Interviewer: The target is a CDGSH iron-sulfur domain-containing protein from Mucilaginibacter, possibly just one domain of it, and the binder is an antibody Fv.

Target: MEKTKLTINNNGSVKVEGDFEIVDAQGNVYGLQGRTVLSICRCGLSANKPFCDGSHKGHFEHDAIAFDLPPKKV

Starting design: VH: QVHLQQSGAELMKPGASVKISCKATGYTFIDDSIEWVKQRPGHGLEWLGEILPQFGLTHYNEKFKGKATFTTDTSSNTAYMQLSSLTSEDSAVYYCSRSDDEVPLQYWGQGTSVTVSS VL: DIVMTQATPSIPVTPGESVSISCRSNKSLLNPYGNIILYWFLQRPGQSPRLLIFRASKRASGVPDRFSGSGSGTAFTLRISRVEAADVGIYFCLQNIEHPYTFGAGTKLELK

Computed backbone of the complex, before any changes:
């Protein structure tokens, strides 16, 4: 089974590709209307949260370079 | 290669509406925004607004709200701009441009001339 | 709306000269990260605008290094070293820090 892929865009959103659900804090499912690719806001400025609306442009900066998280606690 | 191909020149009568197309190739259409820009001789460049194809979200320059309407057809990778209630002030060249998160406004269509006759 | 001012409408040049084109804003174009959200475009006769410089000083792909940009939060300069005949056209600045995005009126670079 292929993993759902999340790409952290420089200065931008998280692109989500694959077979996934998005739920709110009460467990209700967002209607994705058959989308298997979409973008999640990272900037906090979107008027369409949690989804990207382009408000990050010119206002949000991050140069995303992958790194290893600390080991899990045993 | 990124390419934006716009529809051809339009000669229109006052009060009519016109729809301009912008077909995108060479990138993933839903990932980036399409900007629309108006150019009249003597009036420079004016930003009309943008559309984000992923959700069809729009941001209009308030000056052109109600005049311009942006849509997309993601199955054909095409953005559209409709101009309504045409007047002589709408006579201009209209451009579409693609913006991504790192280098906005890098790729431009060839422009579409709209002429509104009296 | 942010007003972008290019006070000089035209600059006559001889090929081989160096020139500077100025742009000013009535509001700071600095974002929270200290970057200047200003763009420079060239429009040659009969052509679409071409992006030259983004974020005040970064050259777009394929733009020769004789083009350079600099500025503060409200005053900006595009410098062209060793002007070539192909550099003739109208140069526009654009701010992208807040909607609506706004352009300067343009500065025409023309041969003497």
């Amino acid at each position: 089974m292929e993993k759902t892929k999340l790409t952290i865009n420089n200065n931008g959103s998280v692109k989500v590709e694959g077979d996934f659900e998005i739920v709110d804090a009460q467990g209700n499912v967002y209607g994705l209307q058959g989308r298997t690719v979409l973008s999640i806001c990272r900037c906090g400025l979107s008027a369409n949260k949690p989804f990207c609306d382009g408000s990050h442009k010119g206002h949000f900066e991050h140069d995303a370079i992958a790194f290893d998280l600390p080991p899990k606690k045993v | 290669q990124v390419h934006l191909q716009q529809s051809g020149a339009e000669l229109m009568k006052p009060g009519a509406s016109v729809k301009i197309s912008c077909k995108a190739t060479g990138y993933t259409f839903i990932d980036d925004s399409i900007e629309w820009v108006k150019q009249r001789p003597g009036h420079g460049l004016e930003w009309l607004g943008e559309i984000l194809p992923q959700f069809g979200l729009t941001h209009y320059n308030e000056k052109f709200k109600g005049k311009a309407t942006f849509t997309t057809d993601t199955s054909s990778n095409t953005a559209y701009m409709q101009l309504s209630s045409l007047t002589s002030e709408d006579s201009a060249v209209y451009y579409c441009s693609r913006s991504d998160d790192e280098v906005p406004l890098q790729y431009w269509g060839q422009g579409t001339s709209v002429t509104v006759s009296s | 709306d942010i007003v972008m001012t290019q006070a000089t409408p035209s600059i006559p040049v001889t090929p081989g000269e160096s020139v500077s084109i100025s742009c000013r804003s009535n509001k700071s174009l600095l974002n929270p990260y200290g970057n200047i959200i200003l763009y420079w475009f060239l429009q040659r006769p009969g052509q679409s605008p071409r992006l030259l410089i983004f974020r005040a000083s970064k050259r777009a792909s394929g733009v020769p290094d004789r083009f350079s940009g600099s500025g503060s939060g409200t005053a900006f300069t595009l410098r062209i070293s060793r002007v070539e005949a192909a550099d003739v056209g109208i140069y526009f600045c654009l701010q992208n820090i807040e909607h609506p995005y706004t352009f300067g009126a343009g500065t025409k670079l023309e041969l003497k």

Where is the site?

Designer: It spans strands carrying K15 and V37 to S39, and neighbouring loops, including C52 to E61. Target residues have no prefix; H: and L: mark the binder's heavy and light chains, each numbered sequentially. All structures and outcomes here are computed, not measured.

Interviewer: The first variant combines H:F55Y, H:L57R and L:I97F. What do the original residues touch?

Designer: H:F55 packs against R35 and F51, H:L57 against N48 and D53, and the L:I97 backbone hydrogen-bonds to H59. Predicted affinity is lower. No reliable pose emerges, so contacts cannot explain why.

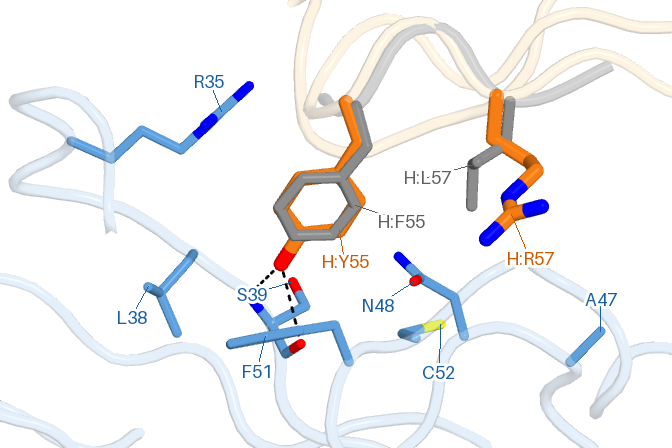
H:F55Y and H:L57R near R35, N48 and F51, with old side chains gray, new ones orange and target residues blue. In every panel, a dashed line is a polar contact in that particular model; a bond that most other predictions lack is treated as absent in the text.

Interviewer: What about H:D31G, H:E102R and L:N35A?

Designer: H:D31 forms a salt bridge with K15, H:E102 touches N10, and L:N35 hydrogen-bonds to E61. The combination is predicted to be deleterious, so the starting design stays. The pose is uncertain, but shortening two side chains plausibly removes useful polar contacts.

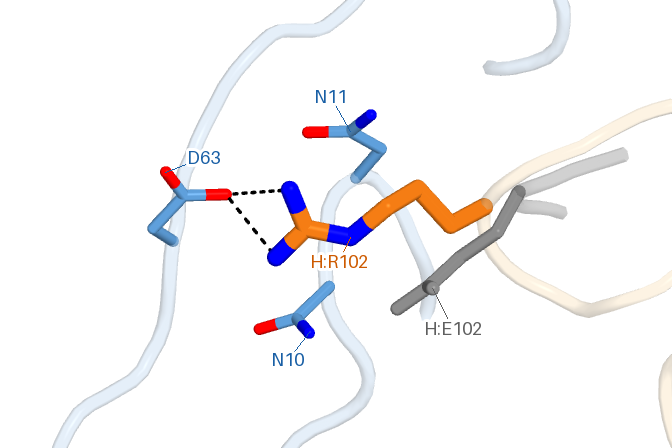
H:E102R near N10 and N11.

Interviewer: And H:D32Q with L:P32I, L:N35L and L:I37P?

Designer: H:D32 has no steady contact, L:P32 grazes H59, L:N35 bonds to E61, and L:I37 rests on G58. Predicted affinity is higher, and all four carry forward. L:L35 now packs against H59 and F60, L:P37 against H59, and H:D101 gains a backbone hydrogen bond with G58. Nonpolar cover for those rings may outweigh the hydrogen bonds lost to E61, though no mutation is isolated.

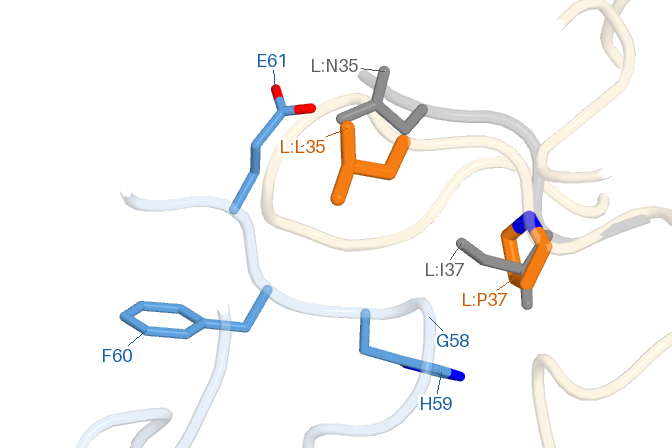
L:N35L and L:I37P beside G58 to E61, with the old binder overlaid on the new pose.

Interviewer: How does L:I97M fare alone?

Designer: L:I97 now packs against H59. Replacing it is predicted to be beneficial, and methionine stays. It only brushes H59, but L:N31 gains a hydrogen bond to H59, and L:R55 one to the F60 backbone. An unbranched side chain may let its neighbours settle better.

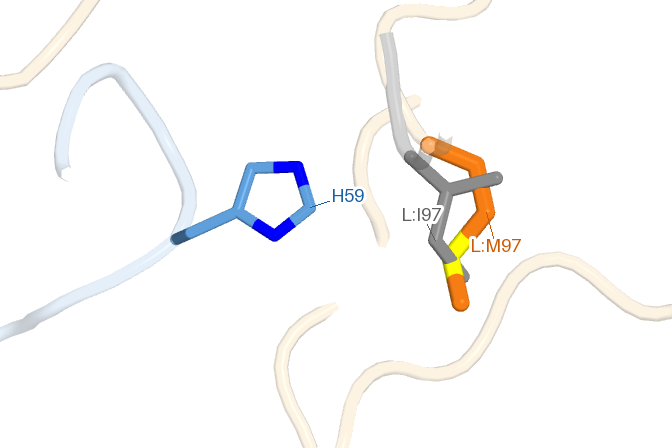
L:I97M beside H59.

Interviewer: What happens with H:G56E and H:P104V?

Designer: Neither original residue touches the target steadily. Predicted affinity is higher, making this the best design so far. H:E56 forms a salt bridge with R35, and H:V104 packs against K57. These additions, with new packing by H:F55, apparently outweigh losses that include the bonds from H:S33 and H:E35 to K57.

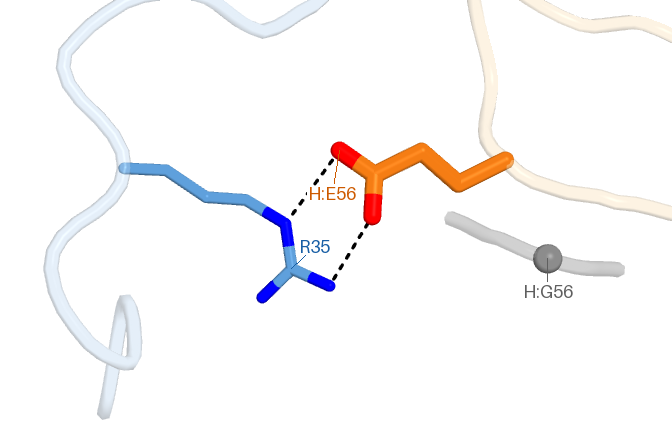
H:G56E beside R35.

Interviewer: Take H:L57N with H:H59Y.

Designer: H:L57 packs against D53, which H:H59 only skims. The pair is predicted to be deleterious and is dropped. Both new residues hydrogen-bond to D53, so the contacts offer no clear explanation. Perhaps those bonds fail to repay the cost of displacing water.

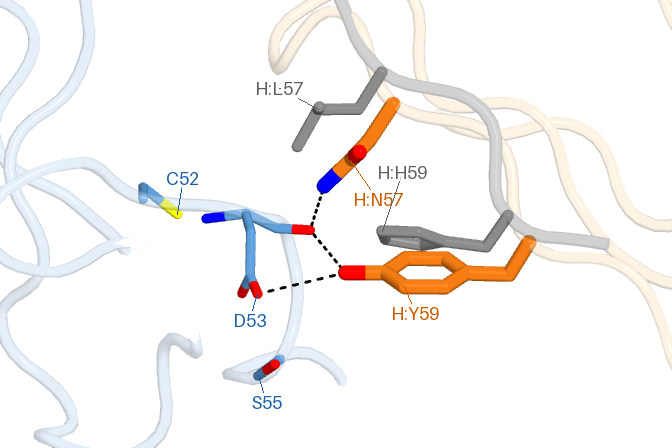
H:L57N and H:H59Y near C52, D53 and S55.

Interviewer: What of H:E56D, L:N31Y and L:Y101R?

Designer: H:E56 pairs with R35, L:N31 hydrogen-bonds to H59's backbone and side chain, and L:Y101 grazes K57. Predicted affinity is much lower. The shorter aspartate loses R35, L:Y31 trades hydrogen bonds for packing on L45 and H59, and L:R101 puts positive charge near K57. Any of these could contribute.

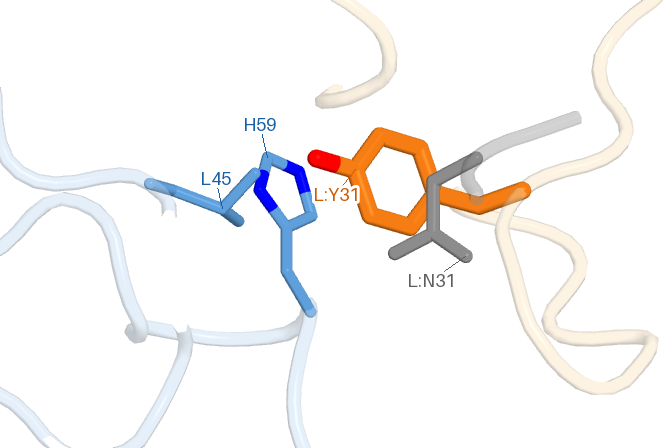
L:N31Y near L45 and H59.

Interviewer: Suppose H:H59Y comes with H:D100R, L:Y39L and L:R55S.

Designer: The first three positions lightly touch D53, K57 and G58, respectively, while L:R55 forms a salt bridge with E61. This set is predicted to be strongly deleterious. Without a dependable pose, losing that bridge and placing arginine near K57 are only suspects.

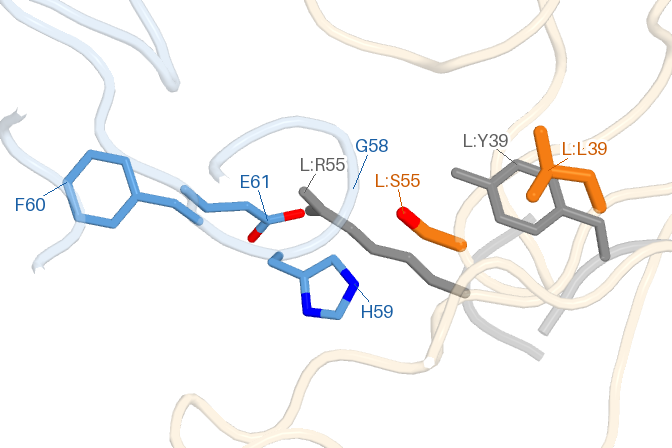
L:R55S and L:Y39L near G58 to E61.

Interviewer: And L:L30V by itself?

Designer: L:L30 makes no steady target contact. The mutation is predicted to be neutral and is not kept. Valine makes none either, which probably explains the indifference.

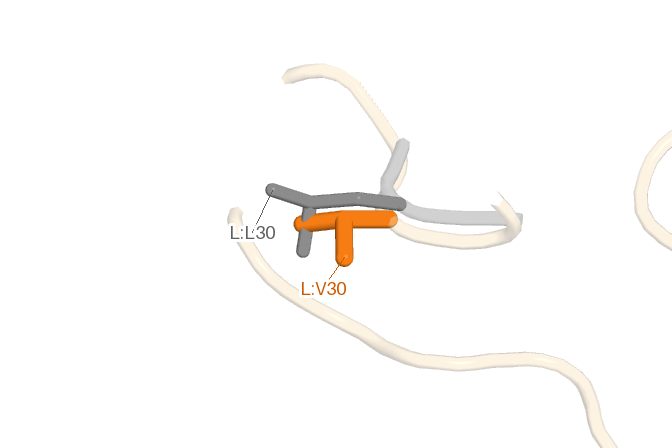
L:L30V, with no target residue close enough to draw.

Interviewer: How about H:E56D, H:D100T, L:Y33I and L:M97Y?

Designer: H:E56 pairs with R35, H:D100 brushes K57, and L:M97 brushes H59. L:Y33 hydrogen-bonds to the C43 backbone and packs against C43 and F60. Here predicted affinity is far lower. Aspartate again misses R35, and isoleucine packs against H59 and F60 but cannot supply the hydrogen bond. Both losses may matter.

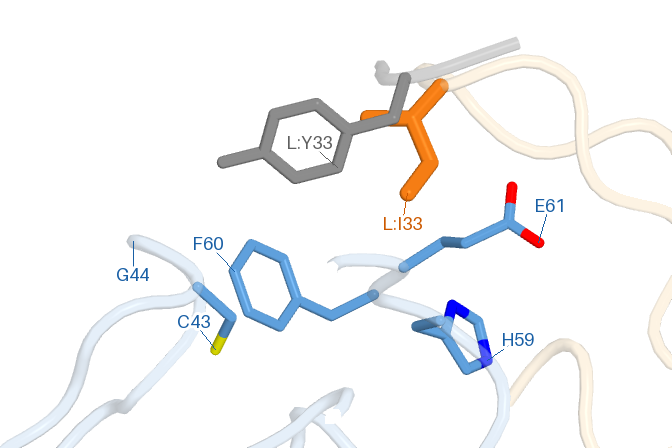
L:Y33I near C43, H59 and F60.

Interviewer: What do H:V104Y, L:Y33F and L:P37A do?

Designer: H:V104 lies against K57, L:Y33 bonds to C43, and L:P37 lies against H59. Together they are predicted to be highly deleterious. The model finds no convincing pose. Phenylalanine lacks tyrosine's hydroxyl, but crowding at K57 or a looser light-chain loop could equally be responsible.

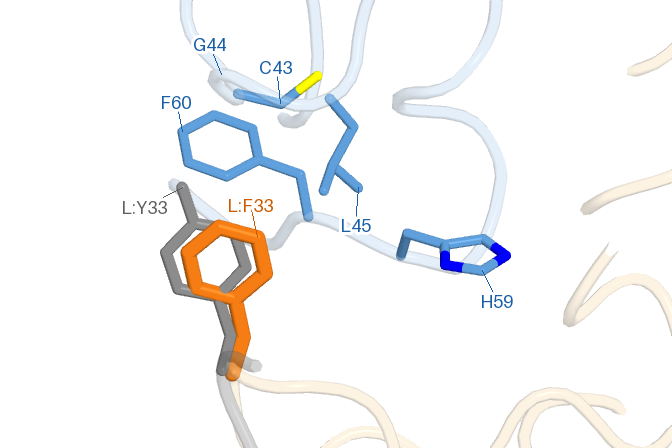
L:Y33F near C43 and F60.

Interviewer: Consider H:L57Y, H:D101N and L:Y33Q.

Designer: H:L57 touches D53, and L:Y33 holds C43. H:D101 packs against N11 and H56 and hydrogen-bonds to H56 and G58. Predicted affinity is much lower. H:N101 keeps those contacts and adds a bond to N10, while H:Y57 bonds to N48. L:Q33, however, leaves C43 for E61, and H:Q54 loses its bond to S39. Those losses, or removing aspartate's charge, may outweigh the gains.

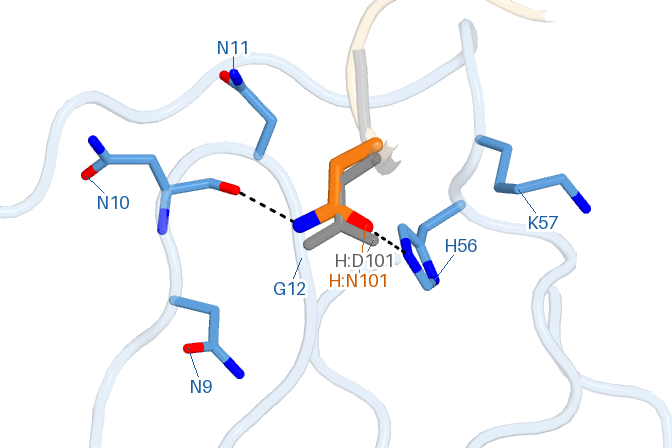
H:D101N near N10, N11 and H56.

Interviewer: And H:D31S with L:Y33K?

Designer: H:D31 now just grazes K15, while L:Y33 contacts C43 and F60. The prediction is lower affinity, so the best design so far is unchanged. Serine has no steady contact, and lysine keeps the C43 hydrogen bond but loses the packing, suggesting that the ring also matters.

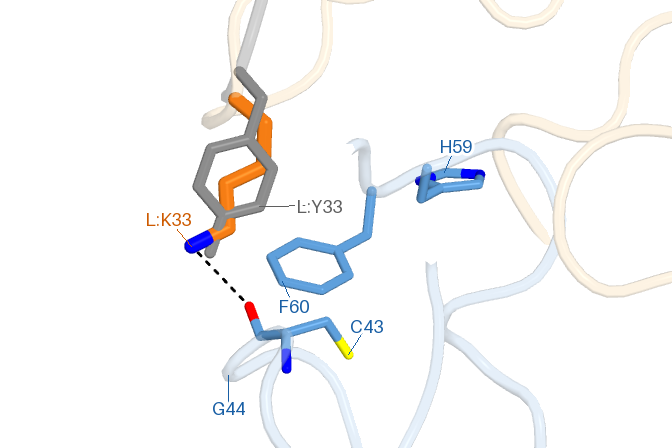
L:Y33K near C43 and F60.

Interviewer: What about H:Q54L, H:F55E and L:L30V together?

Designer: H:Q54 hydrogen-bonds to S39, H:F55 packs against S39, C52, G54 and H56, and L:L30 has no steady partner. This variant is predicted to be beneficial, and all three are kept. H:L54 packs against K15, V37, L38 and S39, while H:E55 takes over bonding to S39. Since L:L30V alone is predicted to be neutral, the heavy-chain pair probably accounts for the gain, covering the strands without abandoning the serine.

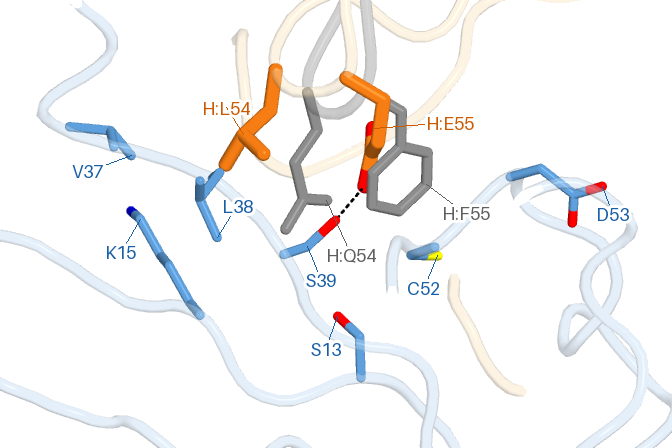
H:Q54L and H:F55E near K15, V37, L38, S39 and C52.

Interviewer: How do H:L52I, H:L57D, L:Y33W and L:P37L fare?

Designer: Both leucines pack against D53, L:Y33 bonds to C43, and L:P37 touches H59. Predicted affinity is far lower, and the set is dropped. No trustworthy pose remains, though aspartate near D53 could repel, and the larger light-chain residues could crowd the site.

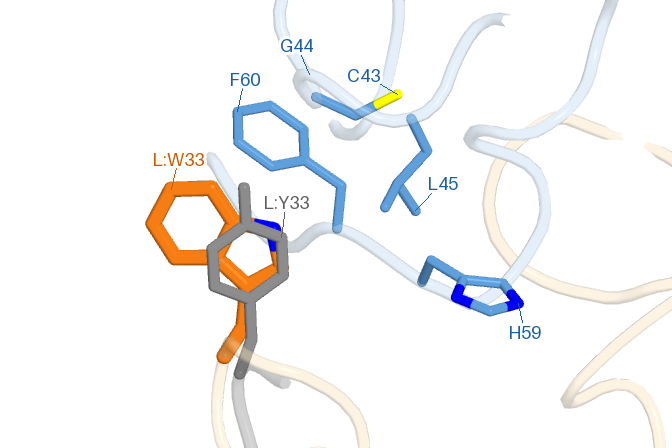
L:Y33W near C43, H59 and F60.

Interviewer: Which design is best overall?

Designer: The one that adds H:Q54L, H:F55E and L:L30V to the retained H:D32Q, H:G56E, H:P104V, L:P32I, L:N35L, L:I37P and L:I97M. Its predicted affinity is far higher than the starting design's, and its modelled interface is confident.

Final design: VH: QVHLQQSGAELMKPGASVKISCKATGYTFIDQSIEWVKQRPGHGLEWLGEILPLEELTHYNEKFKGKATFTTDTSSNTAYMQLSSLTSEDSAVYYCSRSDDEVVLQYWGQGTSVTVSS VL: DIVMTQATPSIPVTPGESVSISCRSNKSLVNIYGLIPLYWFLQRPGQSPRLLIFRASKRASGVPDRFSGSGSGTAFTLRISRVEAADVGIYFCLQNMEHPYTFGAGTKLELK

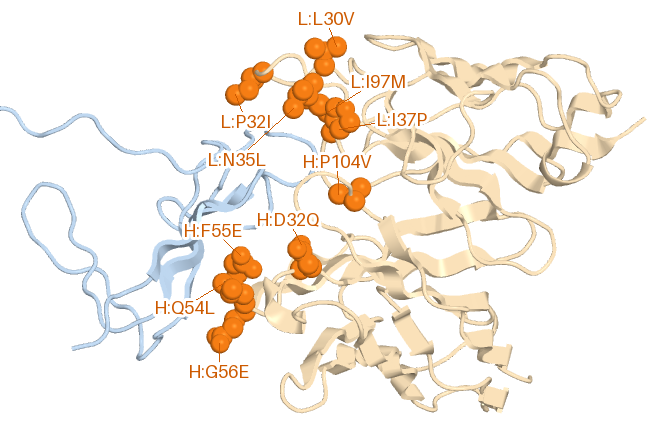
The final complex, with the target pale blue, the binder pale orange and mutated side chains as orange spheres.

Interviewer: So what does this target want from a binder?

Designer: The predictions favor opposite charges at its charged residues: H:D31 for K15, H:E50 for K57, a full-length glutamate at H:56 for R35, and L:R55 and L:K58 for E61. They favor nonpolar packing from H:L54 on the strands, H:L52 and H:L57 beside D53, H:V104 on K57, and L:L35 and L:P37 on H59, with flexible L:M97 nearby. Hydrogen bonds come from H:E55 to S39, H:D101 to H56 and G58, L:N31 to H59, and L:Y33 to C43.

They disfavor replacing L:Y33 or H:L57, shortening H:E56, and adding positive charge near K57, although each of these appears only alongside other mutations. Extra hydrogen bonds do not reliably raise predicted affinity.